The starting design was a 92-residue minibinder that laid a three-stranded sheet against a mostly helical face of acyl carrier protein from Ramlibacter.

Target: MTTLQEAQASIRRVLRDHGRLTTDPEKLPADADLAQCGMTSNARVNVMLALEGEFEVEFPEYMVRRNVFRSIASIERALRELIAD

Starting design: SLPLHRISVDDPELVAIAERSAERIRERSGLVVQVRAPRDGDEYLVSFFLATRDPSGRLRVVARFGVAVPVSRVAEAERAVMEGYAELKARQ

Co-folded model of the target and the binder:
């Protein structure tokens, strides 16, 4: 799906630039646990901020507490929720 | 929504450190600086937004960075913030 592929491509690029992952984000399954792939707390903050800038959204605190940055898939679902509003 | 310089936390020590850090960043960058720090469990996600002001008075964010600060180590936050700012500058 073009919109889904476009969102994931942007998420993977942000992860490449800010995630400090031990594995190439292009090779990660969408459900892979990003913390287990090397994403530190600091990297998570900067991934969050880069996504906010890329998609022109602000993640509300309830999403941050919900571990929205666990995986590419969970990030994508959160972005779809914010953009649909 | 304007200005972007605001802090939304319940820890006065973190507020003071964030405001002091924002002032240092403003002095070094010449940009408008806004801070927010949502809490995620045992950490504050201290986030800085650096912006320019256009002639109409509207702000445009041109850079973002942040650091995770453990709630038990708020006193160390300024060092962590300034290290994060240095990393931001190195990428630009």
């Amino acid at each position: 799906m073009t919109t889904l592929q476009e969102a994931q491509a942007s998420i993977r690029r942000v992860l490449r630039d800010h995630g400090r992952l031990t594995t190439d984000p292009e090779k990660l399954p969408a459900d892979a646990d990003l913390a287990q792939c090397g994403m530190t707390s600091n990297a998570r903050v900067n991934v969050m901020l880069a996504l906010e800038g890329e998609f022109e959204v602000e993640f509300p605190e309830y999403m941050v507490r919900r571990n929205v940055f666990r995986s590419i898939a969970s990030i994508e679902r959160a972005l779809r929720e914010l953009i649909a509003d | 929504s304007l200005p972007l310089h605001r802090i939304s936390v319940d820890d006065p020590e973190l507020v003071a450190i964030a405001e002091r850090s924002a002032e240092r960043i403003r002095e070094r960058s010449g940009l408008v600086v806004q801070v927010r720090a949502p809490r995620d469990g045992d950490e504050y996600l201290v986030s800085f937004f650096l912006a320019t002001r256009d002639p109409s008075g509207r702000l445009r964010v041109v850079a973002r960075f942040g650091v995770a600060v453990p709630v038990s180590r708020v006193a160390e936050a300024e060092r962590a913030v300034m290290e994060g700012y240095a990393e931001l500058k190195a990428r630009q």

The binder's second and third strands covered target S41, N42, V45, N46, M48 and L49. Around them, binder R36 formed salt bridges with target E52 and E58, binder D40 and E43 with target R44, and binder E87 with target R20. The structures and the effect of each mutation were inferred by computation, not measured. All mutations were in the binder, and the starting design served as the first lead.

Trial 1 made A68I on the third strand, where alanine rested against target S41 and hydrogen-bonded through its backbone to target N42. The variant was predicted to bind far worse than the current lead. No reliable pose emerged, perhaps because isoleucine was too bulky for so close an approach.

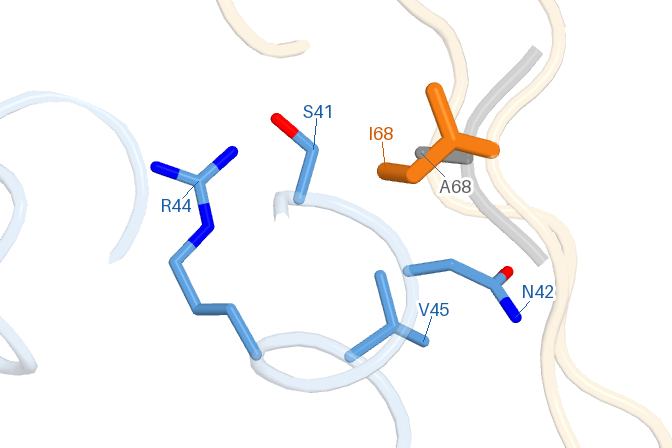
A68I near target S41, N42, R44 and V45, with the old side chain gray, the new one orange and target residues blue. Dashes in these pictures mark polar contacts in a single prediction; the discussion ignores those that don't recur across predictions.

Trial 2 paired E43Q with R64W. Binder E43, on the second strand, engaged target S41 and R44, while binder R64, on the third, lay against target L49. With both made, the modelled interaction was severely undermined, and the binder could not be placed with confidence. Losing the acidic charge or adding a large, rigid ring could each have been responsible.

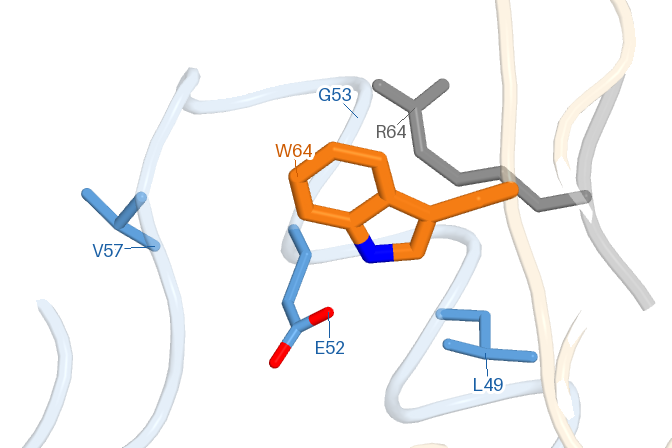
R64W laid onto the earlier pose, near target L49, E52, G53 and V57.

Trial 3 combined V32I, at a first-strand position without steady target contact, with D40V, at a loop aspartate that paired with target R44 and touched target V64. The pair was predicted to make the binder tighter, and this became the current lead. Binder V40 gave up the salt bridge but nestled against target V64 and R65, while I32 stayed off the interface and binder L45 lost contact with target M48. Nonpolar packing may have suited the loop better than charge, though neither mutation was tested alone.

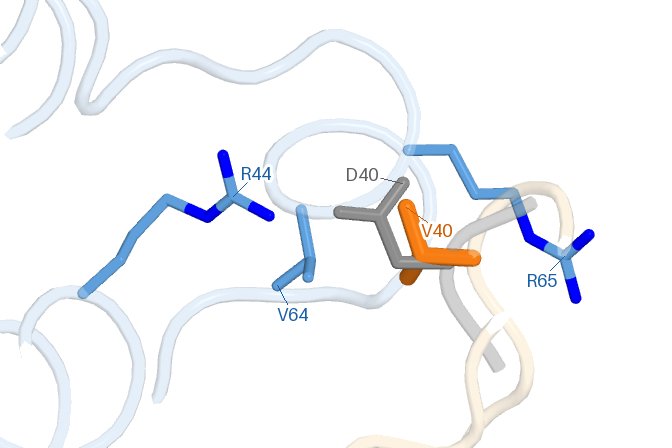
D40V near target R44, V64 and R65.

Trial 4 made L45I on the second strand, where leucine contacted target V45. By the model's reckoning, this variant was a stronger binder than the current lead and replaced it. Isoleucine kept that contact, and binder V67 now met target N42. Side chains branched near the backbone favor strands, so isoleucine may have steadied the sheet.

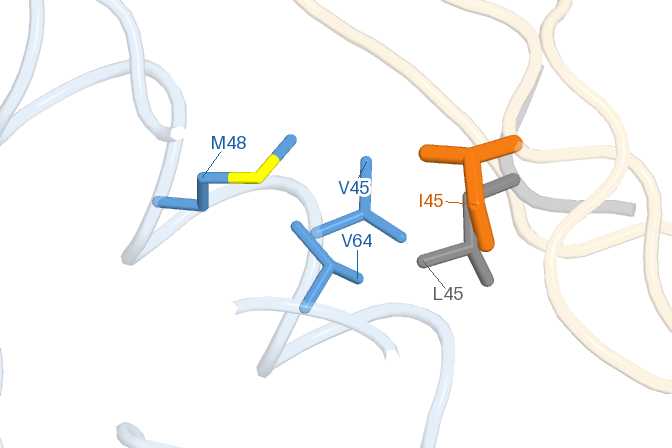
L45I near target V45, M48 and V64.

Trial 5 introduced R6I, E43R, A68V and R91P. Binder R6, in a loop, paired with target E58, and E43 with target R44; A68 met target S41 and N42, and R91, on the second helix, grazed target H18. Carrying all four, the binder formed a far weaker predicted interaction than the current lead. V68 kept alanine's contacts, but the other three lost theirs, and binder P38 left target E61. Removing two salt bridges and placing a positive charge near target R44 plausibly contributed.

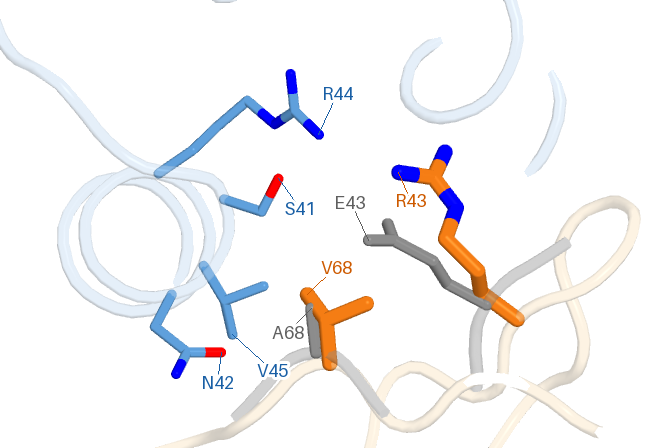
A68V and E43R near target S41, N42, R44 and V45.

Trial 6 made G66M on the third strand, where the glycine backbone hydrogen-bonded to target N46. The mutation was computed to be strongly affinity-reducing relative to the current lead. The pose became uncertain, suggesting that the target helix left little room for a side chain.

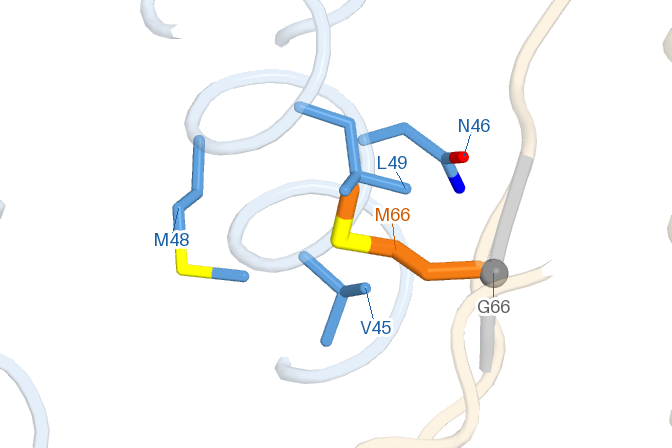
G66M laid onto the earlier pose, near target V45, N46, M48 and L49.

Trial 7 joined E43P and G66N, changing the binder residues that bonded to target R44 and N46, respectively. Against the current lead, the variant was expected to bind far worse. It had no dependable pose. Asparagine may have crowded the helix as methionine apparently did, but proline also removed a charge and could have distorted its strand.

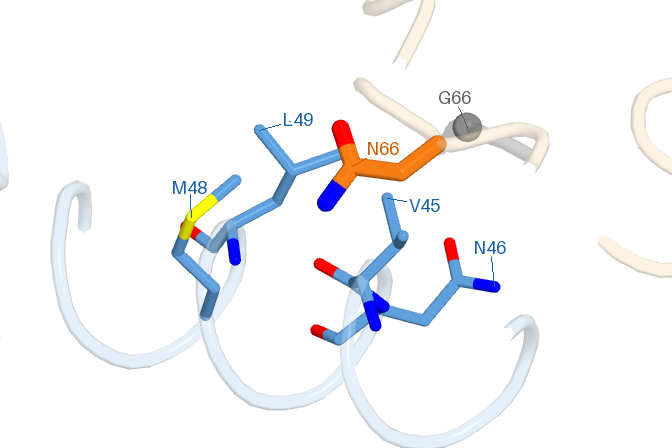
G66N laid onto the earlier pose, near target V45, N46, M48 and L49.

Trial 8 made F65S, at a third-strand phenylalanine that only brushed target N46 and L49. The modelled interaction was greatly undermined compared with the current lead. Serine still grazed target L49, but binder G66 lost its hydrogen bond to target N46, and V67 its contact with target N42. The ring probably supported the strand, holding those neighbors in place.

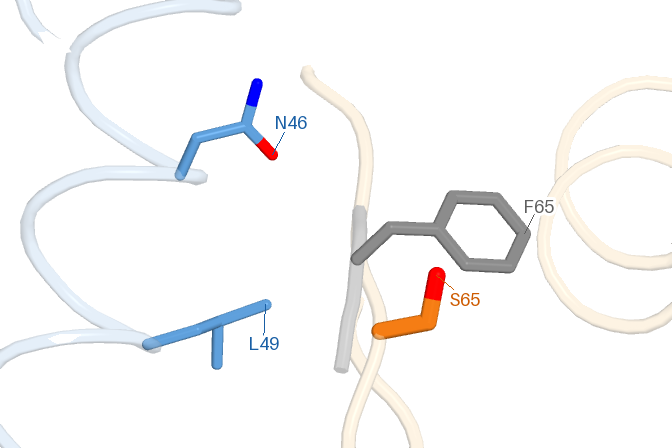
F65S near target N46 and L49.

Trial 9 made A22K on the first helix, where alanine had no steady target contact. Predicted binding was neither appreciably tighter nor looser, and the current lead stayed. Lysine also remained off the interface, although binder R36 lost its packing against target E58.

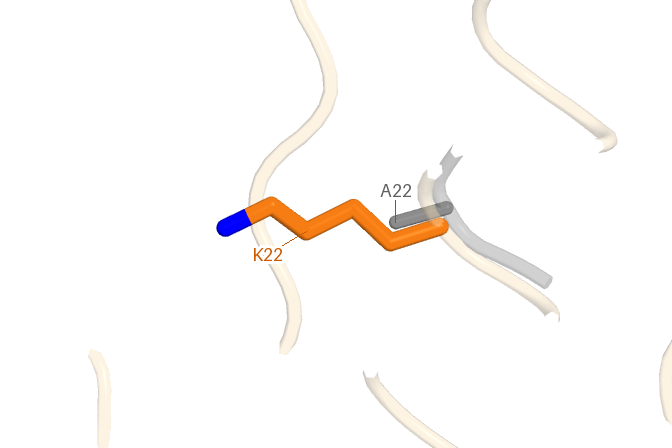
A22K, with no target residue close enough to draw.

Trial 10 made F65E, again replacing the ring that skimmed target N46 and L49. The model rated this a far weaker binder than the current lead. No trustworthy pose was found, consistent with a charged side chain being a poor substitute for hydrophobic support.

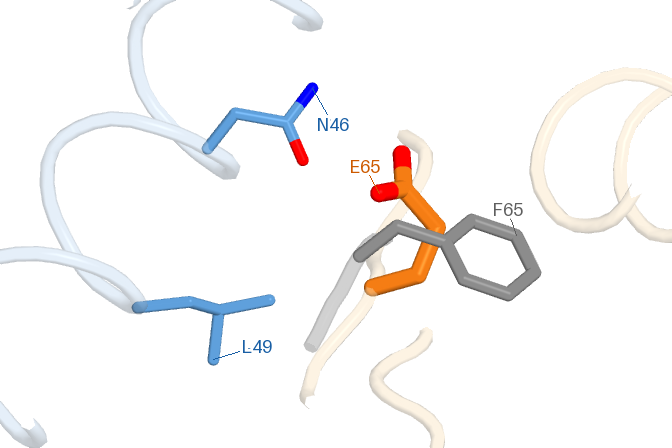
F65E near target N46 and L49.

Trial 11 combined E43T, S47I, F65T and R91H. Binder E43 paired with target R44, second-strand S47 rested on target L49, F65 brushed target N46 and L49, and R91 grazed target H18. The variant's computed interaction was far weaker than that of the current lead, and its placement was unreliable. Losing F65 had been costly by itself, so the other three could not be judged.

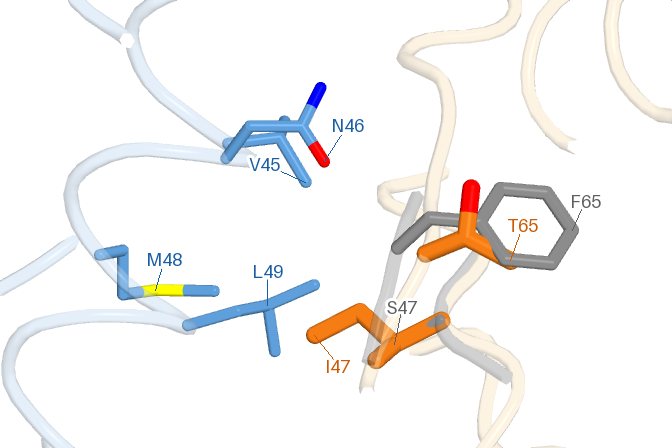
S47I and F65T laid onto the earlier pose, near target V45, N46, M48 and L49.

Trial 12 made H5N and R39Q in loops, V46L on the second strand and L88D on the second helix. None of the old residues steadily touched the target. The set was predicted to be affinity-enhancing and became the current lead. Binder Q39 now grazed target R65, binder R91 settled against target H18, and the other three new residues stayed clear. Removing a positive charge near target R65 may have helped, but no single mutation could be credited.

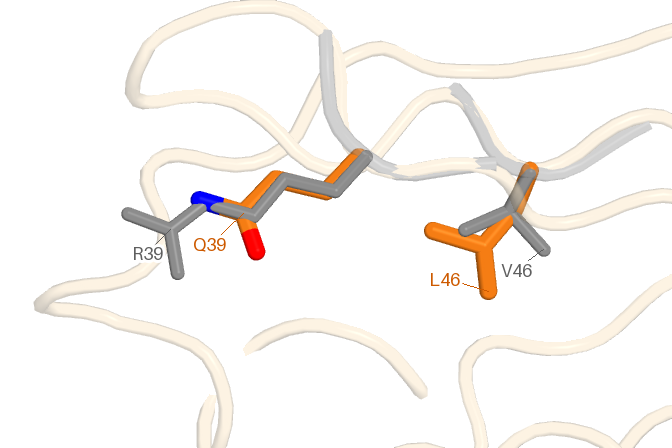
R39Q and V46L, with no target residue close enough to draw.

Trial 13 made R28E, at a first-helix position lacking steady target contact. The variant was predicted to bind about as well as the current lead, which was retained. Glutamate made no lasting contact either, probably explaining why the charge reversal was tolerated.

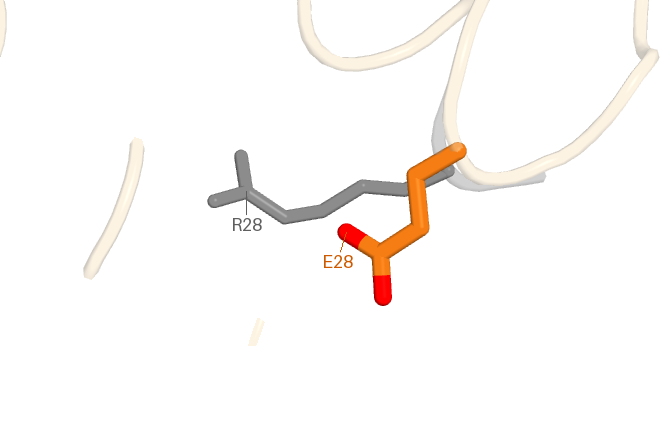
R28E, with no target residue close enough to draw.

Trial 14 made N5W, at a loop asparagine that did not steadily touch the target. The modelled interaction was undermined relative to the current lead. Tryptophan also stayed off the interface, so the contacts did not explain the loss.

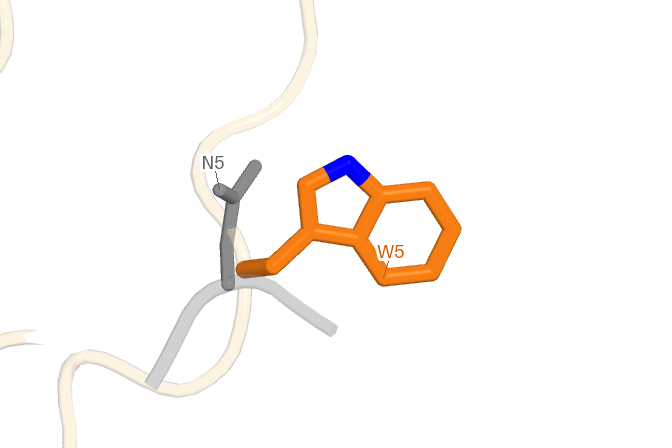
N5W, with no target residue close enough to draw.

Trial 15 made R24A, at a first-helix arginine with no regular target partner. The binder was expected to be about as tight as before, leaving the current lead in place. Alanine gained no partner, suggesting that this side chain mattered little to the interface.

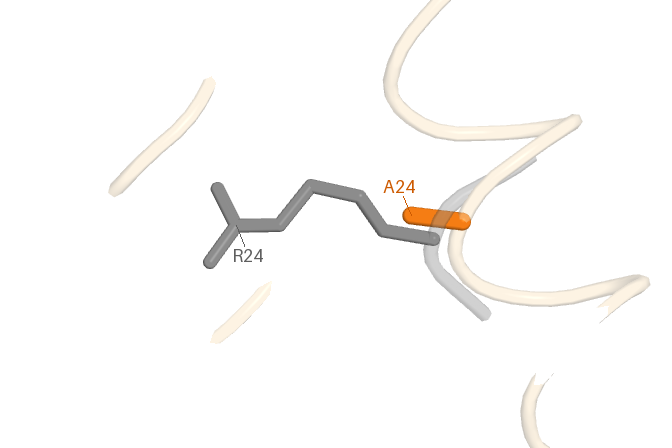
R24A, with no target residue close enough to draw.

Trial 16 restored two starting residues with Q39R and V40D. Binder Q39 had grazed target R65, and V40 had lain against target V64 and R65. By the model's reckoning, the variant was a weaker binder than the current lead. R39 brushed target E61 and R65, and D40 regained the salt bridge to target R44 while still touching target V64, but binder V67 lost target N42. As in trial 3, the design with the uncharged valine fared better, although position 39 could share the blame here.

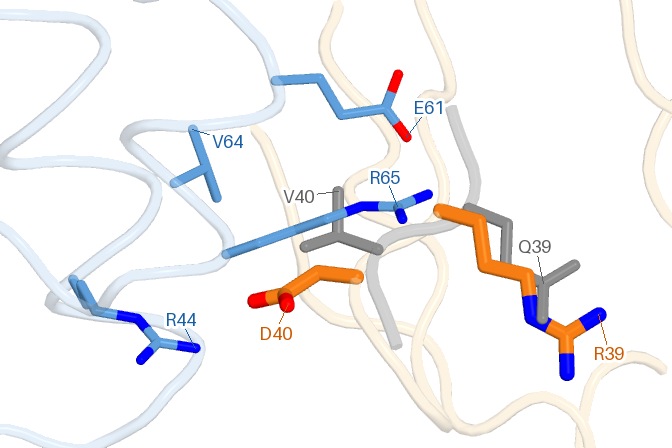
V40D and Q39R near target R44, E61, V64 and R65.

Trial 17 introduced R36Q, S47K, F65W and R91M. First-strand R36 bridged target E52 and E58, S47 touched target L49, F65 brushed target N46 and L49, and R91 rested on target H18. Carrying these, the binder formed a weaker predicted interaction than the current lead. Q36 had no steady contact, K47 and W65 kept the old partners, and M91 met target D17 as well as H18. The two lost salt bridges were the likeliest cause, though this was not isolated.

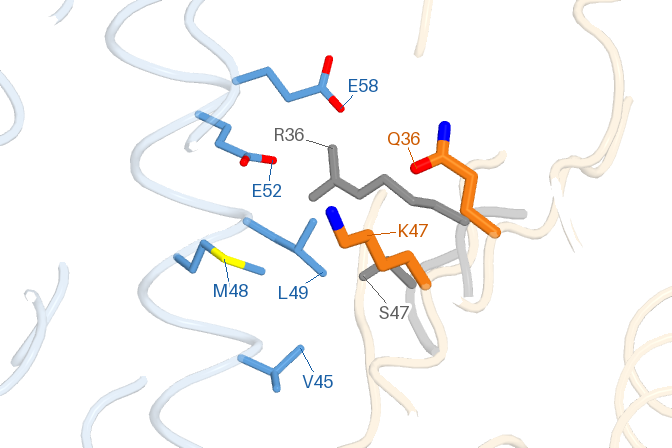
S47K and R36Q near target V45, M48, L49, E52 and E58.

The best design was the one from trial 12, carrying H5N, V32I, R39Q, D40V, L45I, V46L and L88D. It had a confidently modelled interface and was predicted to bind far better than the start.

Final design: SLPLNRISVDDPELVAIAERSAERIRERSGLIVQVRAPQVGDEYILSFFLATRDPSGRLRVVARFGVAVPVSRVAEAERAVMEGYAEDKARQ

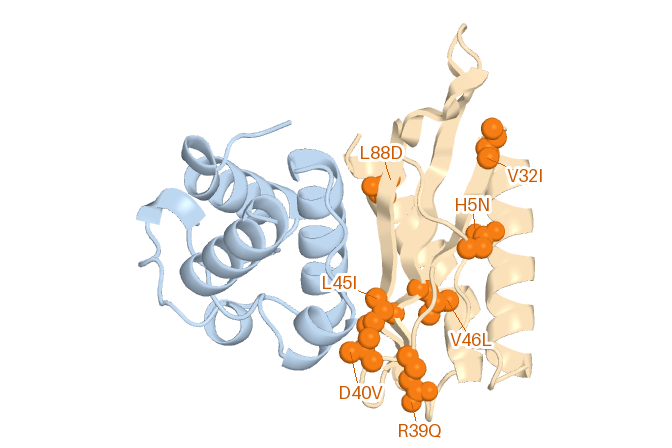
The final complex, with the target pale blue, the binder pale orange and side chains that differ from the start as orange spheres.

Against this target, the predictions favored a sheet lying close to the helical face. Binder G66 and A68 made backbone hydrogen bonds to target N46 and N42, and every variant that enlarged either fared far worse. Position 65 appeared to need a large hydrophobic side chain despite its light contact, with small polar or acidic replacements best avoided. Isoleucine was preferred to leucine at position 45, against target V45, while binder S47, F49 and R64 covered target L49.

Around that center, the favored designs kept arginines at binder positions 6 and 36 for target E58 and E52, and glutamate at 43 for target R44. They also had nonpolar V40 against target V64 and R65, beside neutral Q39, and R91 against target H18, although all these peripheral preferences rested on combined mutations. Tryptophan at position 5 was disfavored, while the changes tried at first-helix positions 22, 24 and 28 made little predicted difference.